The starting design is a 78-residue minibinder that lays its first β-strand along an exposed strand of ribosome maturation factor RimP from Treponema. Nothing here has been tested in an assay: the structures and all effects on binding are model predictions.

Target sequence: MEFIQKKDIPYFSECEPLVEGLGFKLVDLNVLHKKDVWQVKAVIKSEKGVGIKDCTSVHRTLQPRIEALIGSQDVTMEVSSPGINRLVKRAVEFYAFVGEEAQIWDNSITDWRHGIIKEVNSEGLVLNSDNQDIQIPYQDIKKARCNL

Starting design: MPKTFEEIVEEALKEIEDEDLRAKVRKVLERFDELRLKGEIFTFTRTLKVGEGEYLRVYAASEDGVIYIELIYFPKEE

Here is the predicted structure of the unmutated complex.
């Protein structure tokens, strides 16, 4: 699992209000420049689920804004939603899963924890497991599954 | 009989007269096909440079086996 602070994700703060204005949560935004093309991947979610029309609406809204922000139209872009039992790829995703069940491999105990994500911040997350709040720093999270 | 992915792709490609560009767009759509078969992608675009300051955007999307492809040239002349 990759660790990056939410505040350090390029263009996340510019794009999040647009996604929220359409009725969705921005789970992650990855903007990378490889040699000769910009690669943009946005992941969105909603309570009622996300269909192709939802992804299309977000895609149409985000792409011109991102193109303006990066100053390029030479872009490949994807918009998707988390699948069931998603293997979390980046720590920023946890912010979109606050209040939901998760499975966390915690290196401090060398085992899985199961609970509800109560809080996410710059240092880690709080998992409520069996009515006990457990602070898990990002460095102890080897892997995690959300959208159970 | 419903159209196969290959039939849908060839229908979209026939609007492209330049064979080199057609081959590039085919590769883009093959990449989309790989991604959609592996999971969670719902919508995809790839923008290709087709001249000085001229671009073709390939839009592709998939839901429940239904495939959508659109080719968008830009900038428009005005």
């Amino acid at each position: 699992m990759e660790f990056i602070q939410k505040k350090d994700i390029p263009y996340f703060s510019e794009c999040e209000p647009l996604v929220e204005g359409l009725g969705f949560k921005l789970v992650d935004l990855n903007v990378l420049h490889k040699k000769d093309v910009w690669q943009v991947k946005a992941v969105i979610k909603s309570e009622k689920g996300v269909g192709i029309k939802d992804c299309t609406s977000v895609h149409r809204t985000l792409q011109p804004r991102i193109e303006a922000l990066i100053g390029s139209q030479d872009v490949t872009m994807e918009v998707s939603s988390p699948g069931i039992n998603r293997l979390v790829k980046r720590a920023v995703e946890f912010y979109a899963f606050v209040g939901e069940e998760a499975q966390i491999w915690d290196n401090s105990i060398t085992d899985w924890r199961h609970g509800i994500i109560k809080e996410v911040n710059s240092e880690g997350l709080v998992l409520n497991s069996d009515n006990q709040d457990i602070q898990i720093p990002y460095q102890d999270i080897k892997k995690a599954r959300c959208n159970l | 009989m419903p159209k196969t992915f290959e039939e849908i792709v060839e229908e979209a490609l026939k609007e492209i007269e330049d064979e080199d560009l057609r081959a590039k767009v085919r590769k883009v759509l093959e990449r989309f096909d790989e991604l959609r078969l592996k999971g969670e992608i719902f919508t995809f675009t790839r923008t290709l440079k087709v001249g000085e300051g001229e671009y073709l955007r390939v839009y592709a999307a998939s839901e429940d086996g239904v495939i959508y492809i659109e080719l968008i040239y830009f900038p428009k002349e005005e």

The binder's Phe42, Thr43, Thr45 and Thr47 make backbone hydrogen bonds with target Val79, Met77 and Val75, joining the two sheets. Thr43 and Thr45 also hydrogen-bond to His59 on the neighbouring target helix. From the binder's second strand, Tyr59 meets target Thr56, while Ala61 and Glu63 rest against target Ile52. Salt bridges link binder Glu40, Arg46 and Arg57 to target Arg86, Asp74 and Glu67, respectively. Each variant is built on, and compared with, the best design so far, called the working design.

Thr43Val + Thr45His is a far poorer predicted binder. Both threonines hydrogen-bond to target His59, and Thr45 also reaches target Gln63. Valine keeps threonine's shape without its hydroxyl, and histidine is much bulkier. The variant cannot be placed reliably on the target, so lost hydrogen bonds and crowding are only possible explanations.

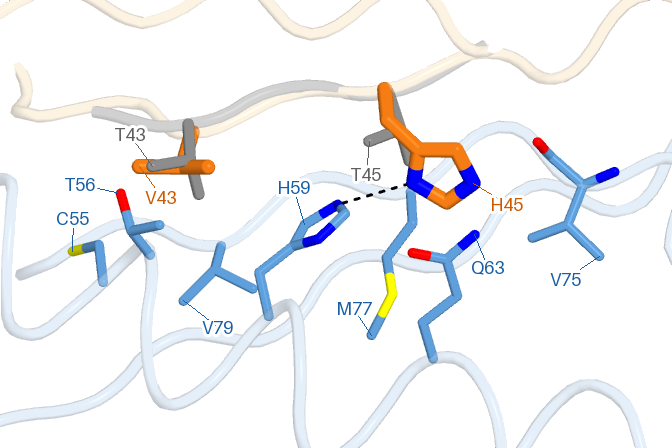
Thr43Val + Thr45His near target His59, Gln63 and Val79, with old side chains in gray, new ones in orange and target residues in blue. Each close-up shows one of several predicted models, with close polar atoms joined by dashes; only those that persist from model to model count as bonds in the text.

Glu40Gly + Ile41Val + Thr45Ser is predicted to bind better. Gly40 gives up the loop's salt bridge to target Arg86, and the start of the strand rearranges. Where Ile41 lay against target Glu78, Val41 nestles against target Gly51, Ile52 and Cys55, a more suitable setting for a nonpolar group; binder Phe42 now meets Glu78 instead. Ser45 keeps the hydrogen bonds to target His59 and Gln63. The credit cannot be divided, and all three substitutions enter the working design.

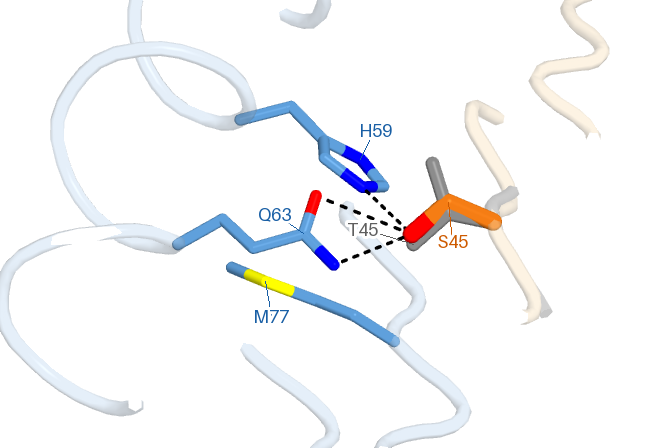
Thr45Ser beside target His59, Gln63 and Met77.

Val41Trp + Phe42Ala + Thr47Leu is expected to hurt binding badly. No dependable complex emerges. Tryptophan may be too large for valine's place beside target Ile52 and Cys55, but the variant also removes the ring lying on target Glu78 and alters the strand's far end, by target Gln73.

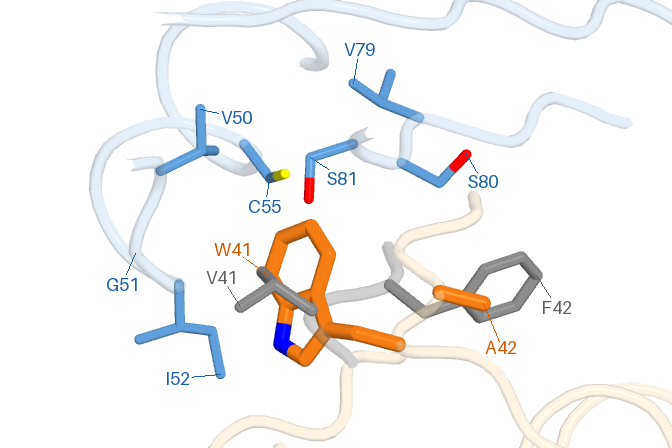
Val41Trp + Phe42Ala, overlaid on the earlier pose, near target Ile52, Cys55 and Ser80.

With Phe42Asn + Arg57Lys + Ala61Arg, predicted binding is much worse. Asn42 leaves target Glu78. Lys57 retains the positive charge but only grazes target Glu67, losing arginine's salt bridge and its packing on target Gln63. Arg61 still meets target Ile52, yet binder Tyr59 comes away from the target helix, perhaps displaced by this long neighbour.

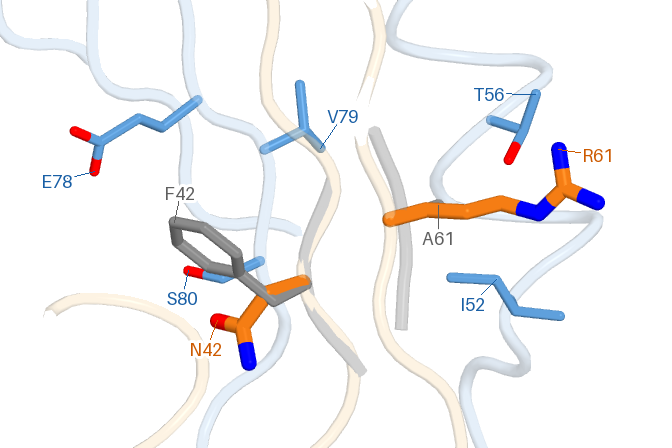
Phe42Asn + Ala61Arg near target Ile52, Thr56 and Glu78.

Val41Ile + Phe74Glu makes a poorer predicted binder. Ile41 touches the same target residues as valine, and position 74, on the binder's third strand, loses only a faint contact with target Gln73. Binder Tyr55 even gains a hydrogen bond to Gln73, so the contacts do not explain the decline.

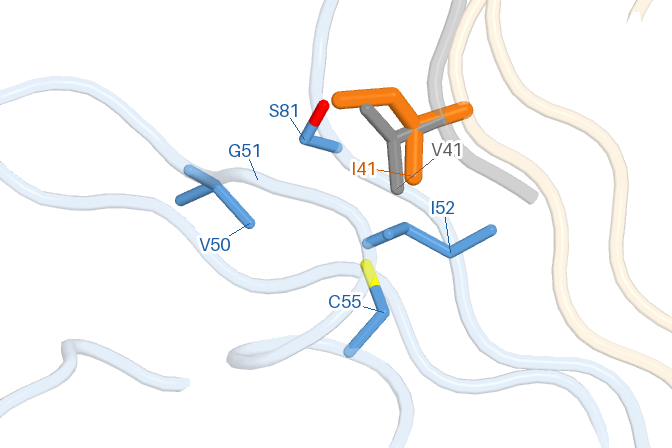
Val41Ile against target Gly51, Ile52 and Cys55.

Ala61Leu + Phe74Arg is predicted to bind far worse. Leu61 packs against target Ile52 as alanine does, and Arg74 has no lasting contact with the target. Again the contacts say little. Since arginine at 61 also accompanies a large decline, space there may be tight, though losing Phe74 could matter too.

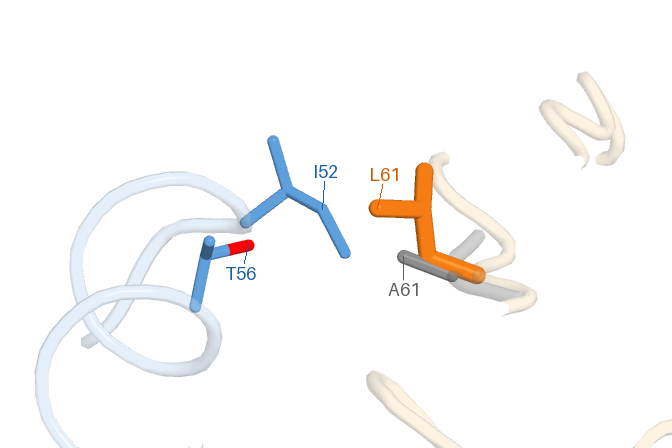
Ala61Leu beside target Ile52 and Thr56.

Thr43Gly + Ser45Thr + Arg46Lys is expected to hurt greatly. Gly43 keeps the backbone pairing with target Val79 but has no side chain to pack on target Cys55 and His59. Thr45 misses the hydrogen bond to target Gln63, and Lys46 holds the salt bridge to target Asp74 while leaving target Thr76. Strand pairing alone appears insufficient when the side-chain contacts thin out.

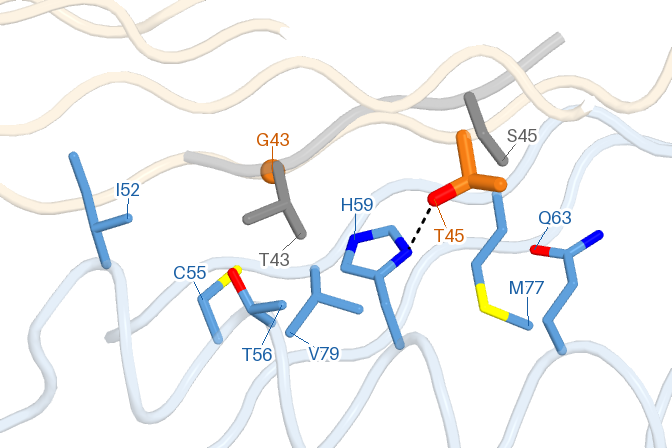
Thr43Gly + Ser45Thr near target Cys55, His59, Gln63 and Val79.

For Thr43Ala + Phe44Tyr, the prediction is worse binding. Ala43 preserves the packing on target Cys55 and His59 but loses the hydroxyl's hydrogen bonds, and binder Tyr59 slips off target Thr56. Tyr44 extends its contact from target Thr76 to Glu78, which suggests that the cost lies mainly at position 43.

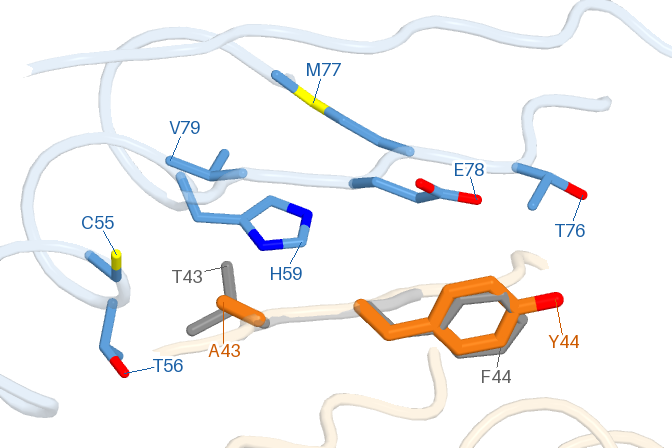
Thr43Ala + Phe44Tyr near target Cys55, His59, Thr76 and Glu78.

Thr43Gly + Arg46Val + Glu63Ser yields a much poorer predicted binder. Gly43 only brushes the target, Val46 cannot form the salt bridge to target Asp74, and Ser63 loses glutamate's hydrogen bond to the backbone of target Ile52. With anchors removed across the site, the binder shifts, and its Glu70 also parts from target Arg60.

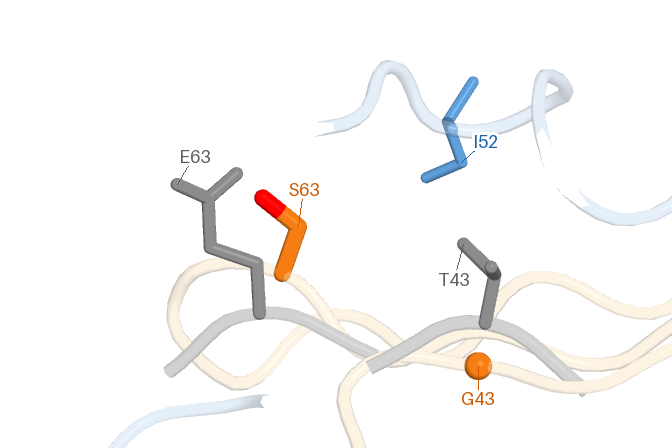
Thr43Gly + Glu63Ser near target Ile52, with the earlier binder overlaid on the new pose.

Val9Ala + Tyr59Phe is expected to help. Position 9 lies in the binder's first helix, away from the interface. Phe59 gives up the hydrogen bond to target Thr56 but keeps its ring against Thr56 and target His59. The ring seems to be what this spot needs, although the contacts do not show which substitution brings the gain. Both are carried forward.

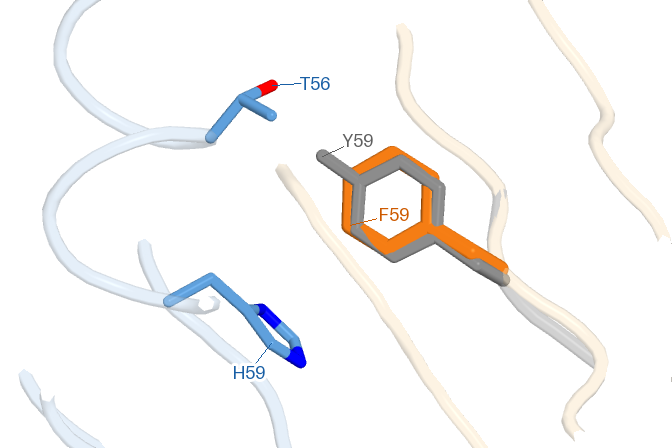
Tyr59Phe against target Thr56 and His59.

Gly40Val + Phe42Leu + Thr43Ala is predicted to bind much worse. Val40 skims target Ser80 and Ser81, Leu42 keeps the contact with target Glu78, and Ala43 again loses the hydrogen bond to target His59. Packing gained farther along the strand does not compensate. Besides the missing hydroxyl, a branched residue at 40 may restrict a loop that glycine leaves flexible.

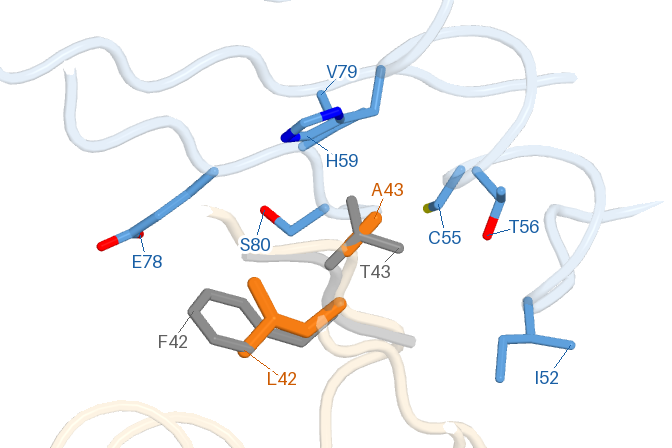
Phe42Leu + Thr43Ala near target Cys55, His59 and Glu78.

Thr43Ile + Arg57Ser gives a far poorer predicted binder. Isoleucine puts a larger, nonpolar group where the hydroxyl meets target His59, and serine cannot replace arginine's salt bridge to target Glu67. As in the variant carrying Val43, the binder finds no convincing position, leaving the actual contacts unknown.

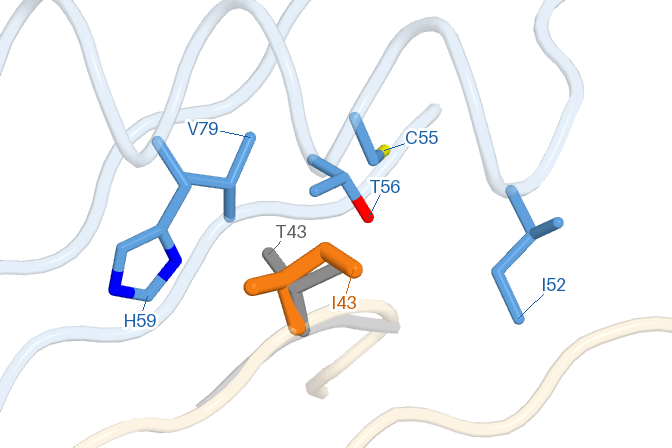
Thr43Ile, overlaid on the earlier pose, near target Cys55, His59 and Val79.

Leu37Lys + Phe42Leu is a better predicted binder. Position 37, in the binder's second helix, stays clear of the target. Leu42 touches target Glu78 only lightly, while binder Leu35 moves against it. Binder Thr43 gains packing on target Thr56, and binder Thr47 regains its backbone bond to target Val75, so the strand may be seated better. Both substitutions join the working design. Leu42 is evidently tolerated, which points to Val40 or Ala43 as the trouble in the earlier variant containing it.

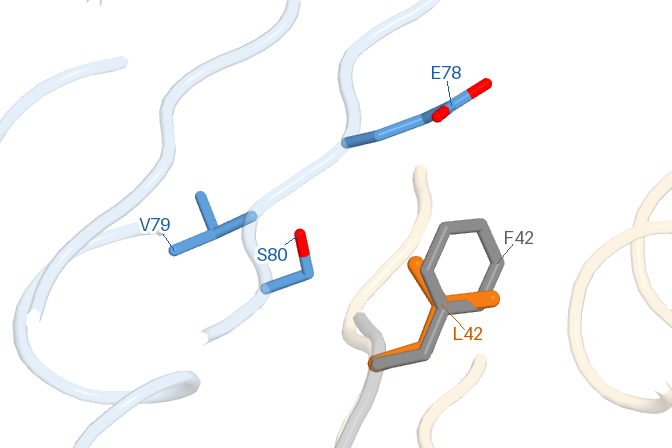
Phe42Leu beside target Glu78, Val79 and Ser80.

Thr47Tyr + Glu63Val is expected to hurt considerably. Tyr47 loses the backbone pairing with target Val75 and makes only glancing contacts. Its ring comes near target Gln63 and Glu67 and may displace binder Arg57, whose salt bridge disappears. Val63 still touches target Ile52 but cannot hydrogen-bond to its backbone.

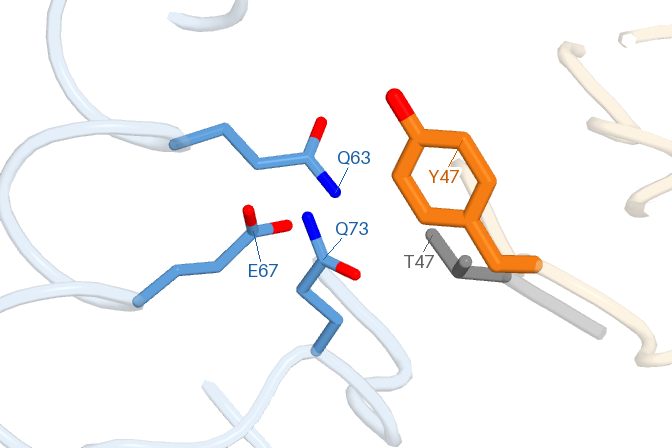
Thr47Tyr near target Gln63, Glu67 and Gln73.

With Thr43Gly + Arg57Ala + Ala61Pro, the design is predicted to bind far worse. It docks differently, with Gly43 pairing to target Ser81 instead of Val79. Ala57 and Pro61 lose their holds on target Glu67 and Ile52. Proline, lacking a backbone NH, may also distort the binder's second strand.

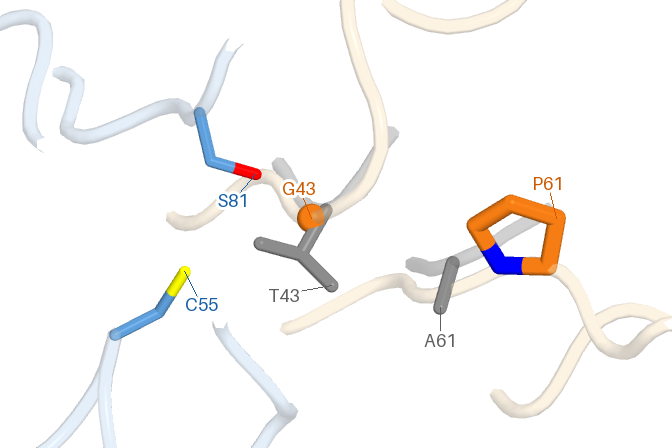
Thr43Gly + Ala61Pro near target Cys55 and Ser81, with the earlier binder overlaid on the new pose.

Tyr55Arg + Ser62Thr leaves predicted binding about the same. Arg55 turns a faint contact with target Gln73 into packing and a hydrogen bond, while Thr62, like serine, hardly reaches target Ile52. A polar contact at the rim may gain little over contact with water. The working design stays unchanged.

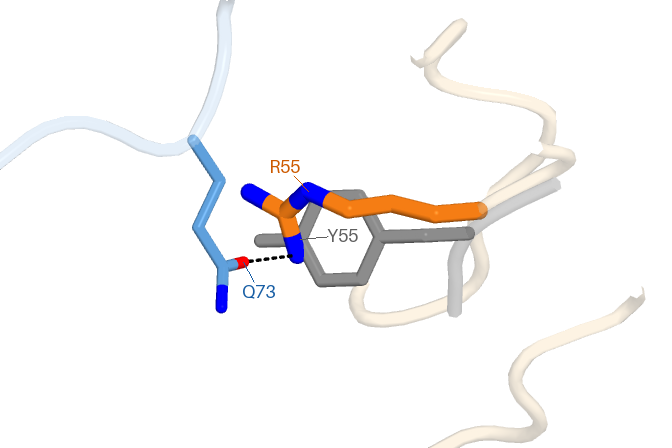
Tyr55Arg beside target Gln73.

The best design overall carries Val9Ala + Leu37Lys + Glu40Gly + Ile41Val + Phe42Leu + Thr45Ser + Tyr59Phe. It is predicted to bind far better than the starting design, with a confidently modelled interface.

Final design: MPKTFEEIAEEALKEIEDEDLRAKVRKVLERFDELRKKGGVLTFSRTLKVGEGEYLRVFAASEDGVIYIELIYFPKEE

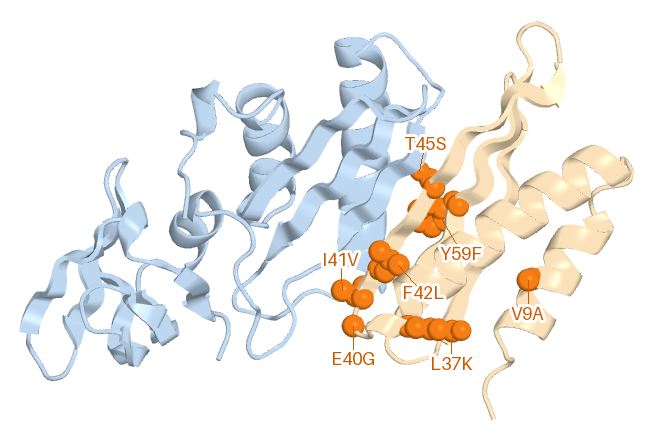
The final complex, with the target in pale blue, the binder in pale orange and the substituted side chains as orange spheres.

The predictions favor a binder strand that pairs with target Val75, Met77 and Val79 and turns compact side chains toward the target helix. On the binder, that means valine at 41 against target Ile52 and Cys55, threonine at 43 bonded to target His59, a small hydroxyl at 45 reaching target His59 and Gln63, and threonine at 47. Every variant that replaces Thr43 is a poorer predicted binder, though none changes it alone.

Around this strand, the predictions favor phenylalanine at binder position 59 over target Thr56 and His59, alanine at 61 beside target Ile52, and glutamate at 63 bonded to that residue's backbone. Binder Arg46 and Arg57 suit the acidic target residues Asp74 and Glu67, and binder Glu70 complements target Arg60. Position 42 accepts leucine or phenylalanine, and 55 is permissive. With the caution that all substitutions come in combinations, the predictions argue against bulk at 41, 45, 47 or 61, against losing the hydroxyl at 43, and against shortening either arginine.